The target here is the DUF6922 domain-containing protein, a bacterial protein (the chain shown may be just one domain of it).

Target sequence: MKSKIPENIAPCFWSYNIEDIDLKKDKEMVITRILNYGSPERIKWLYSVYAEDDVKDVVLNPGRGKWFKKVLNFWETMLKIEIPKSKKEKAIFRLDPF

Starting binder, a nanobody, numbered straight along the chain as shown: QVQLVETGGGLVQAGGSLRLSCAASGNTSNILGMGWYRQAPGKQRELVAAIVTDILRRYADSVQGRFTISRDNAKNAVYLQMNSLTPEDTAVYFCNALKVKGGILPNSEYYWGQGTQVTVSS

Computed backbone of the complex, before any changes:
């Protein structure tokens, strides 16, 4: 069985060529996308690939303009972390529809 | 829709234990997480424990080490084992569930139970 991105995960990466994604080198992007576009099955997959500390590190240093506000708030709570206010504000999509 | 029913509340002496149960029914597909909140008279509702899928568990500092959350995905049920209870644990305990709609997390909705009273006497 190959170590590949599963079919139910692939839609989270609509702007990428799936074959080019490296789970080690692209860790920040992969975690960001799955946490924002997650489902129960997608979140379980994420934790099969990455340790909780890896996930916490990404959420604590969220990419600029890469997050839905509702999602970032949810993960901040569930991971028991506190994102500095200025980083958090900069991380939210400018036109967040949620 | 999702209906949540809590059971297991009651009166217990300080130092005792209780086990709360919450069962989800209705359209229970794509429940990402379930949790327990509590509200004492005159206070705001606060998170006690939450479980995301069956992997990530989150506890309030005041209950860490005394309470254990667990989930039975097959039954769509969540449990809260409460040990070493103190009068400060007295509250109405509410179950909730987070359902992901449309297969994406930003499109999600919380559902709440009616609550169950826990009273810890000294």

Everything below, structures and binding outcomes alike, is computed, with a model's interface score standing in for any lab measurement.

Trial 1 takes two swaps together, Tyr59→Glu and Val100→Tyr, and the resulting binder is predicted to be a much looser one than the parent, which stays as it was. Tyr59, in CDR2, gives the target's Lys80 a backbone hydrogen bond; Glu59 only grazes that lysine. Val100, in CDR3, grazes target Gly38 and Pro40, while Tyr100 presses on Gly38. Nearby, the binder's Gly103 and Leu105 lose their backbone hydrogen bonds to Arg42 and Gly38. My inference is that the bulky tyrosine disturbs CDR3, but the pair can't be separated.

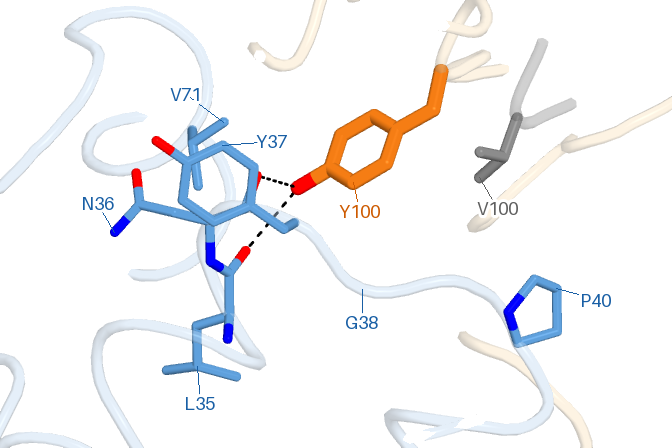
Val100→Tyr near the target's Leu35, Asn36, Tyr37, Gly38, Pro40 and Val71, with the old side chain gray, the new one orange and the target's residues blue. In every panel, a dashed line is a polar contact in that particular model; only those that persist from model to model count as bonds in the text.

Trial 2 is Asp54→Tyr, and the predicted change in binding is a decrease, so the parent is kept. Residue 54 is in CDR2, where the aspartate just brushes the target's Lys44. The tyrosine lies against that lysine, so it makes more contact and still loses. Bulk is a plausible culprit: a large ring may fit poorly here, though the contacts don't show what it upsets.

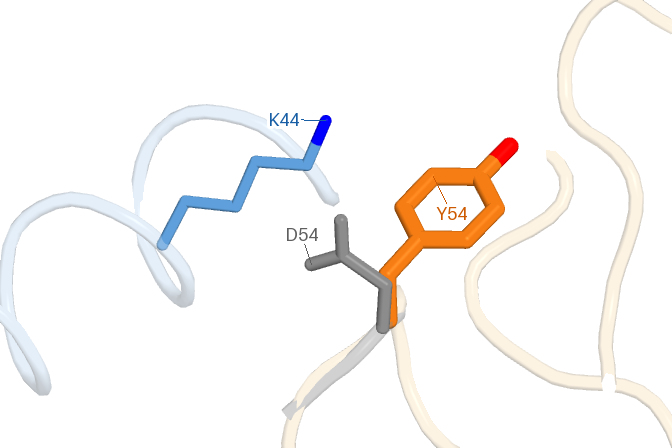
Asp54→Tyr beside the target's Lys44.

Trial 3 is Val52→Arg, and following it the complex is predicted to be far less stable. The parent stands. Val52 is a CDR2 residue that sits against Trp75 and Met78 of the target, a greasy spot. The model can't settle on a position for Arg52, so its contacts can't be read. The likely reason is that a long, charged side chain is a poor replacement for a small greasy one against that surface.

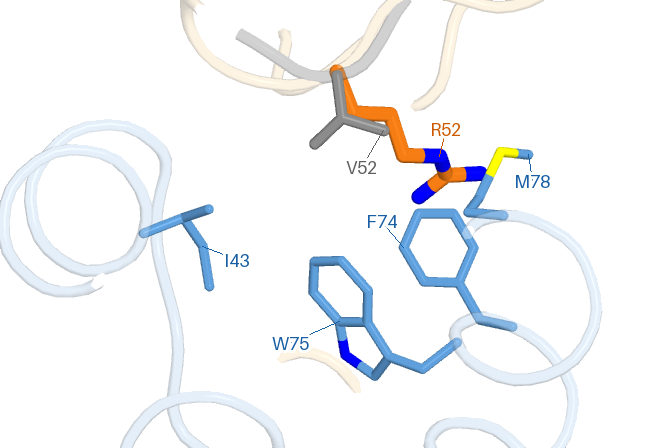
Val52→Arg near the target's Ile43, Phe74, Trp75 and Met78, with the variant laid onto the earlier design's pose.

Trial 4 is Ile55→Tyr, and the predicted binding call is a loss; the parent carries on unchanged. Ile55, also in CDR2, rests on the target's Tyr47. Tyr55 leaves that residue and leans on Lys44 instead, while the binder's Val100 picks up contact with Pro40. The bigger, more polar side chain probably can't use the spot beside Tyr47 as the compact isoleucine does.

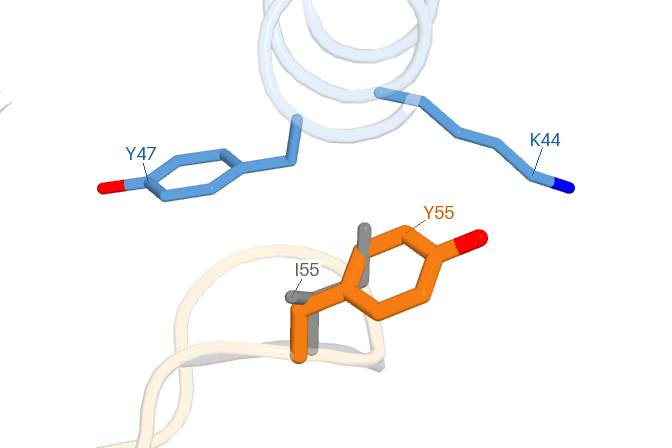
Ile55→Tyr near the target's Lys44 and Tyr47.

Trial 5 returns to position 54 with Asp54→Ser, and predicted binding is about unaffected, so the parent is retained. The aspartate's light touch on the target's Lys44 goes, and the serine has no lasting contact with the target. Losing the negative charge costs little here, which suggests that charge loss isn't what hurt the tyrosine version either.

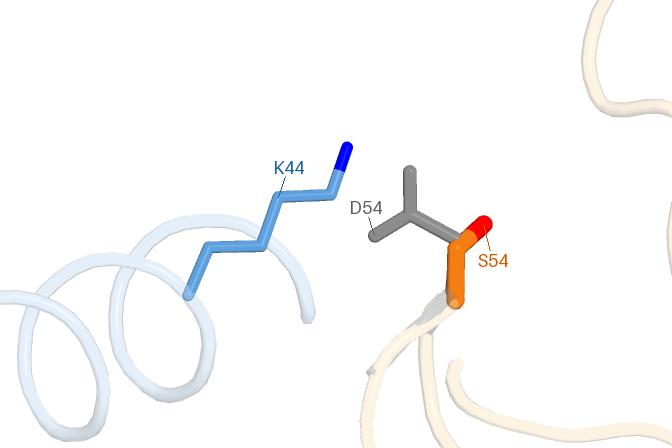
Asp54→Ser beside the target's Lys44.

Trial 6 is Pro106→Asp; once it is made, the binder is expected to grip the target more loosely than the parent does, and the parent stays. Pro106, in CDR3, nestles among the target's Phe68, Val71 and Phe98, and its backbone hydrogen-bonds to Lys70. Asp106 keeps only Phe68. Ser108 of the binder gains a hydrogen bond to Lys70, but Leu105 loses its backbone one to Gly38. A charged side chain is presumably a bad match for such a greasy pocket.

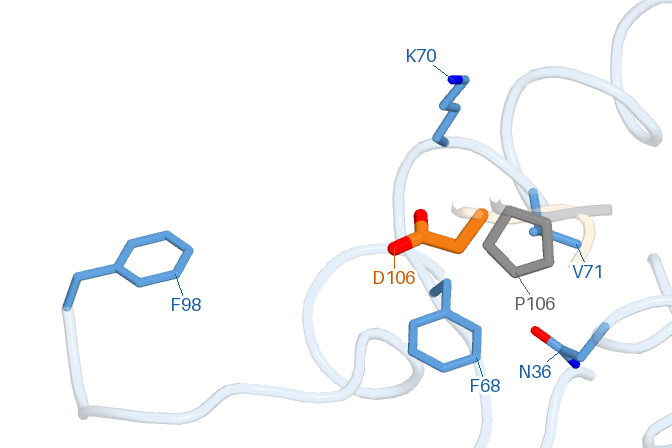
Pro106→Asp near the target's Asn36, Phe68, Lys70, Val71 and Phe98.

Trial 7 pairs Asn30→Trp with Val52→Leu, and the resulting binder is predicted to be looser than the parent, which is kept. In CDR1, Trp30 holds Asn30's contact with the target's Pro40 and adds Ser39. In CDR2, Leu52 keeps Trp75 and Met78 and adds Phe74. Yet the binder's Leu32 lets go of Phe74, and its Leu56 lets go of Met78 and Leu79. Perhaps the added bulk crowds the neighbors, but which swap is responsible is unknown.

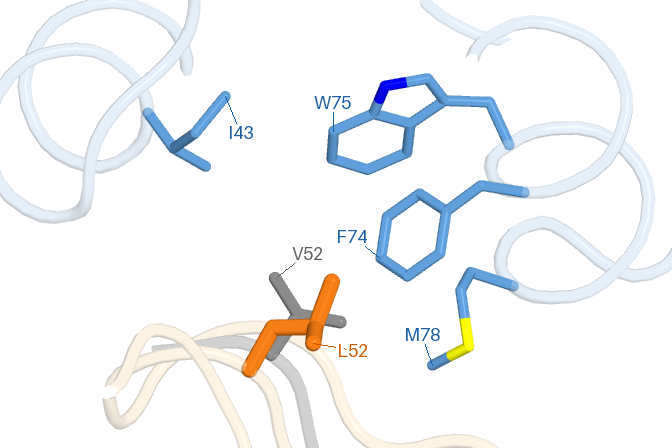
Val52→Leu near the target's Ile43, Phe74, Trp75 and Met78.

Trial 8 is Ile104→Gly, and the predicted change in binding is an increase. The swap is carried forward, so the parent now has Gly104. In CDR3, Ile104 only skims the target's Tyr37, Gly38 and Phe98, and the glycine skims Asn36, Tyr37 and Gly38. Ser108 gains a hydrogen bond to Lys70, while Gly103 loses its backbone one to Arg42. That is roughly an even trade, so the contacts don't really explain the gain; a smaller residue may simply let the loop settle better.

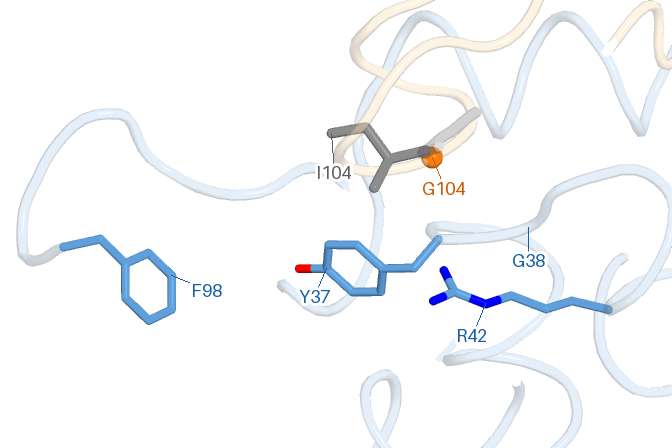
Ile104→Gly near the target's Tyr37, Gly38, Arg42 and Phe98.

Trial 9 combines Gly33→Glu and Ile55→Val, and following them the complex is predicted to be more stable. Both swaps join the parent. Gly33, in CDR1, has no lasting contact with the target; Glu33 lies along Phe74 and Met78. In CDR2, Val55 keeps the isoleucine's contacts with Lys44 and Tyr47. The new contacts at 33 look like the likelier source, but nothing here tests either swap alone.

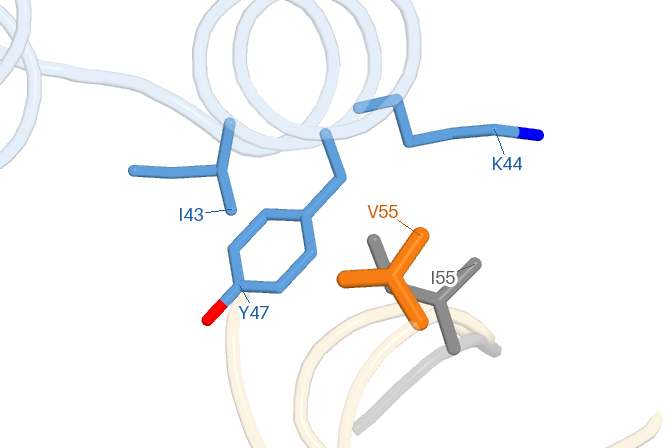
Ile55→Val near the target's Ile43, Lys44 and Tyr47.

Trial 10 repeats Asp54→Ser on this newer parent, and the predicted binding call is no real change, so the parent keeps its aspartate. This time Asp54 forms a salt bridge with the target's Lys44, and the serine gives it up without touching the target. The modelled salt bridge seems to be worth little, perhaps because it sits in a spot open to water.

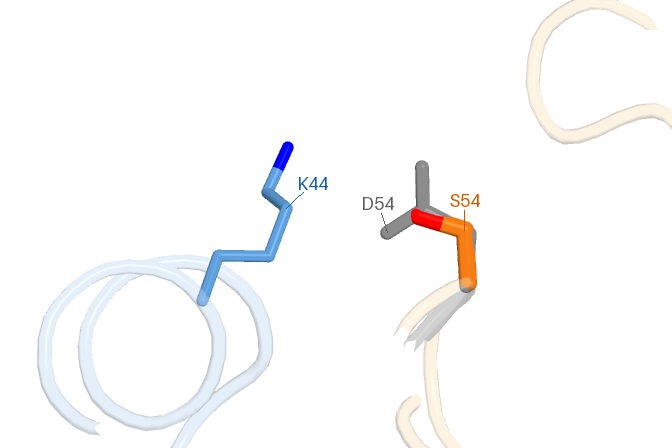
Asp54→Ser beside the target's Lys44, this time in the newer parent.

Trial 11 is Leu98→Glu, and predicted binding is about unaffected; the parent remains. Leu98, in CDR3, sits against the target's Phe74, and Glu98 still does. Around it contacts are traded: Gly103 regains its backbone hydrogen bond to Arg42, while Leu105 loses its backbone one to Asn36 and its contact with Phe74. The even result probably reflects that the glutamate's carbon chain can still cover the ring.

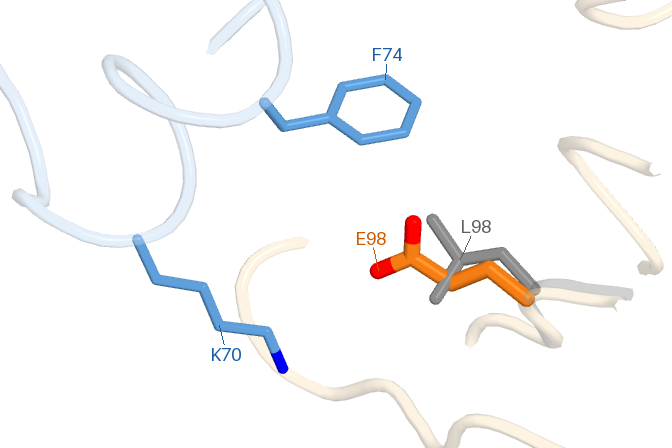
Leu98→Glu near the target's Lys70 and Phe74.

Trial 12 makes two swaps, Glu33→Asn and Arg58→Phe, and once they are in, the binder is expected to grip the target about as tightly as the parent does. The parent is unchanged. Asn33 keeps Phe74 but loses Met78. In CDR2, Arg58's side chain hydrogen-bonds to the backbone of Thr77 and lies on Met78 and Lys80, with its positive charge close to that lysine's. Phe58 drops the hydrogen bond and the charge clash but keeps both packing contacts, which may be why the result is even.

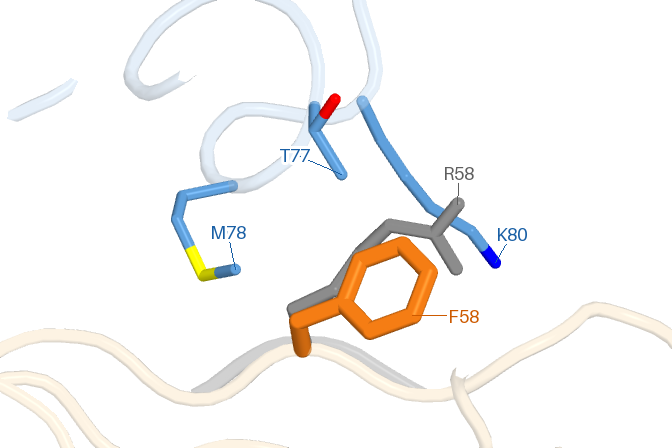
Arg58→Phe near the target's Thr77, Met78 and Lys80.

Trial 13 is Ala50→Met, and the resulting binder is predicted to be looser than the parent, which stays. Ala50, in CDR2, touches the target's Met78; Met50 also reaches Phe74 and Thr77. The neighbors pay for it: Glu33 loses Met78, Val55 loses Lys44 and Leu56 loses Trp75. The longer side chain appears to be too big for this spot.

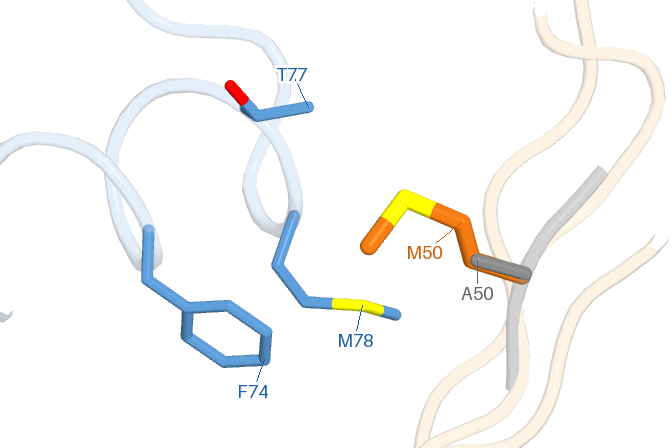
Ala50→Met near the target's Phe74, Thr77 and Met78.

Trial 14 is Arg58→Leu, with a predicted change in binding of about none, so the parent keeps Arg58. The leucine loses the hydrogen bond to Thr77's backbone but packs against Thr77, Met78 and Lys80. As with phenylalanine, greasy contact seems to make up for the lost hydrogen bond.

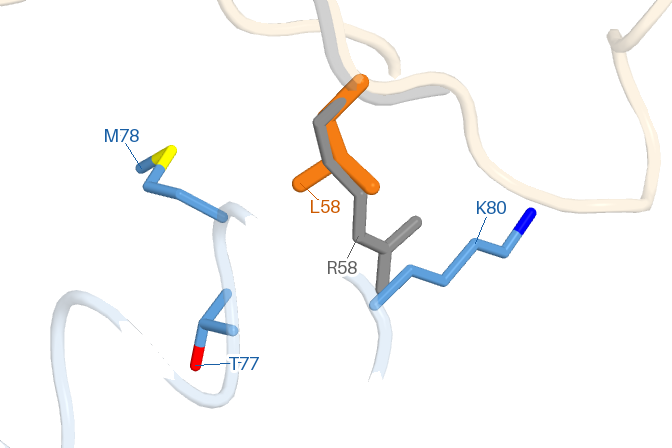
Arg58→Leu near the target's Thr77, Met78 and Lys80.

Trial 15 pairs Arg58→Asp with Ser108→Gln, and following them the complex is predicted to be far less stable. The parent holds. The model places neither new side chain with confidence. At stake are Arg58's contacts with Thr77, Met78 and Lys80, and Ser108's hydrogen bonds to Lys70 from CDR3. Asp58 is short and offers little greasy surface, which may matter, but Gln108 could be just as much to blame.

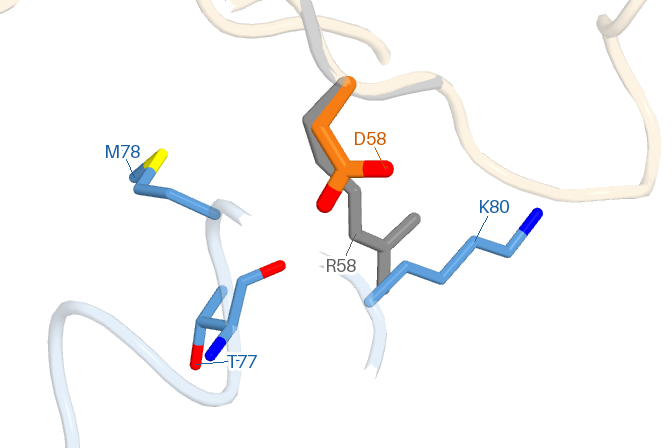
Arg58→Asp near the target's Thr77, Met78 and Lys80, with the variant laid onto the earlier design's pose.

Trial 16 is Asn107→Trp, and the predicted binding call is a gain, so Trp107 enters the parent. Asn107, in CDR3, merely grazes the target's Phe98. The tryptophan rests on both Phe98 and Tyr37, and Gly103 regains its backbone hydrogen bond to Arg42. A broad aromatic side chain plausibly suits a spot lined by two aromatic residues.

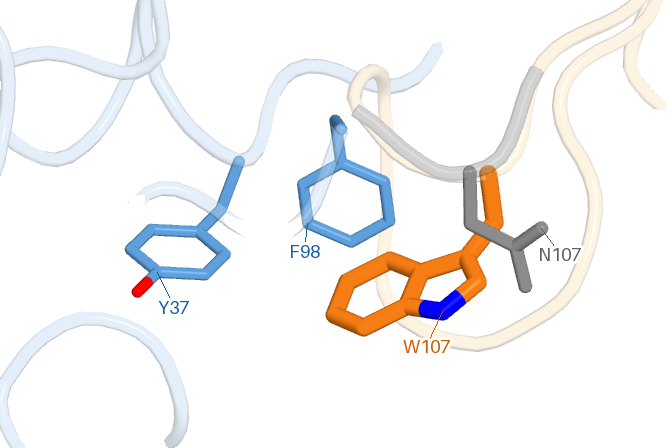
Asn107→Trp near the target's Tyr37 and Phe98.

Trial 17 joins Ala50→Thr and Leu56→Ser, and predicted binding suffers badly; the parent stays. Thr50 keeps the contact with Met78. Leu56, in CDR2, covers the target's Trp75, Met78 and Leu79, and Ser56 swaps all three for a hydrogen bond to Glu52. Losing that greasy cover is the likelier cause, though the threonine isn't cleared.

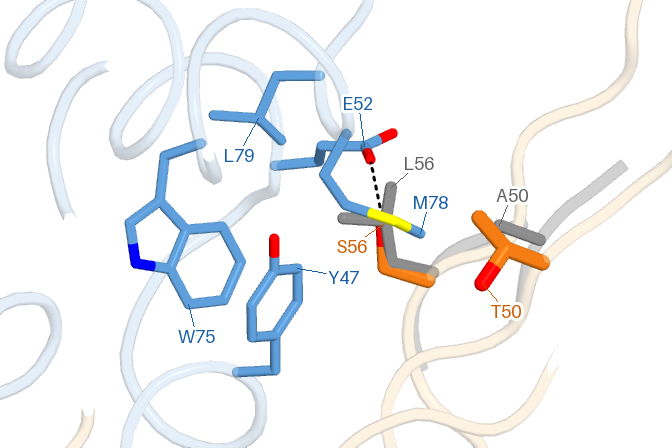
Leu56→Ser and Ala50→Thr near the target's Tyr47, Glu52, Trp75, Met78 and Leu79.

Trial 18 is Leu56→Ile, and once it is made, the binder is expected to grip the target about as tightly as the parent does. The parent keeps its leucine. Ile56 holds on to Trp75 and Leu79 and exchanges Met78 for Tyr47. The two side chains are equally greasy and the same size, which fits the even result.

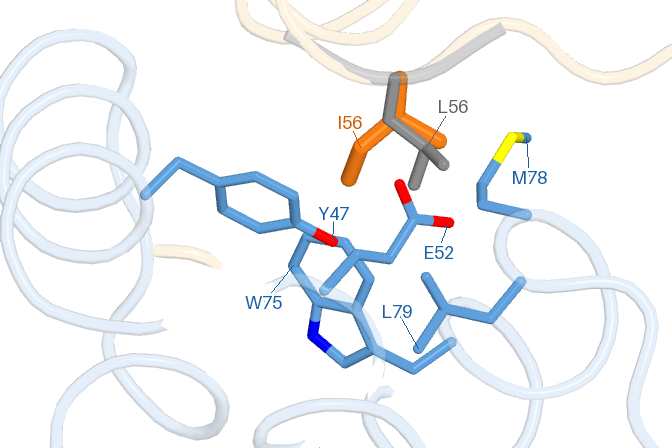
Leu56→Ile near the target's Tyr47, Glu52, Trp75, Met78 and Leu79.

Trial 19 is Trp107→Tyr, and the resulting binder is predicted to be about as tight as the parent, which keeps Trp107. Tyr107 stays on Phe98 but loses Tyr37, and Gly103's backbone hydrogen bond to Arg42 goes too. Keeping an aromatic ring on Phe98 may be enough.

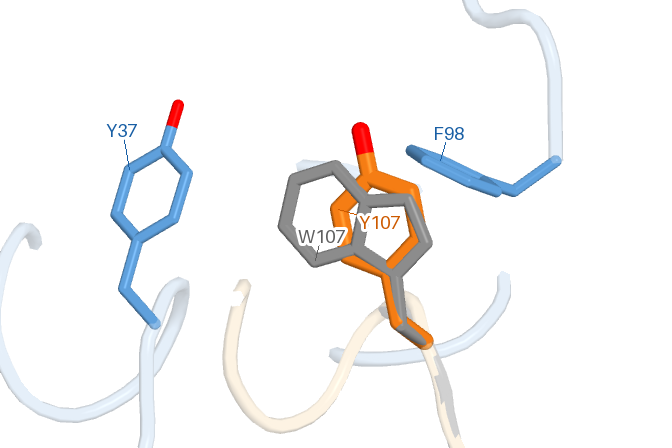
Trp107→Tyr near the target's Tyr37 and Phe98.

That leaves the parent from trial 16 as the best design overall. It carries Gly33→Glu, Ile55→Val, Ile104→Gly and Asn107→Trp, and is predicted to bind far better than the start.

Final sequence: QVQLVETGGGLVQAGGSLRLSCAASGNTSNILEMGWYRQAPGKQRELVAAIVTDVLRRYADSVQGRFTISRDNAKNAVYLQMNSLTPEDTAVYFCNALKVKGGGLPWSEYYWGQGTQVTVSS

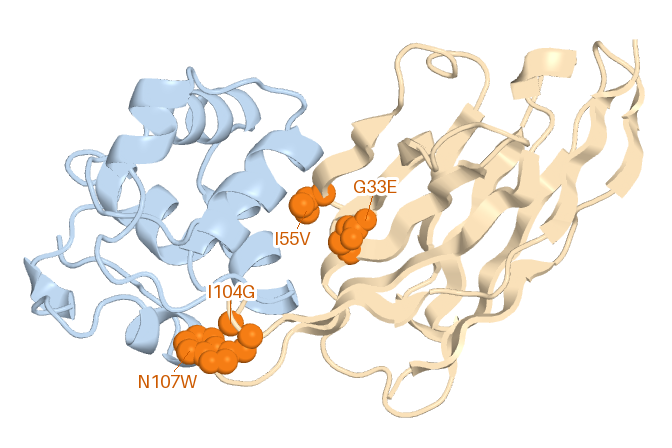
The whole final complex, with the target pale blue, the binder pale orange and the side chains that differ from the start shown as orange spheres.

So what does this target want from a binder, as far as the predictions go? Mostly a greasy CDR2 face over Trp75, Met78 and Leu79. They favor leucine or isoleucine at 56, and valine at 52, where arginine fares far worse; leucine at 52 was only tried alongside Trp30, in a losing pair. Position 50 favors small alanine over methionine. At 58, arginine, leucine and phenylalanine look interchangeable (the last tried together with Asn33), so reach and packing seem to count for more than charge. Aspartate there is suspect, but was only tried with Gln108.

In CDR3, the predictions favor proline at 106 among Phe68, Val71 and Phe98, an aromatic residue at 107 and glycine at 104. Position 98 tolerates leucine or glutamate. In CDR1, a side chain at 33 that reaches Phe74 looks useful, but both tests there came with a second swap. Position 55 suits a compact greasy residue better than tyrosine, and 54 accepts aspartate or serine but not tyrosine.

What to avoid, then, is charge or strong polarity in the greasy pockets, and bulk where the fit is already close. And don't just count new contacts: Tyr54 and Met50 both gain some and are still predicted to bind worse.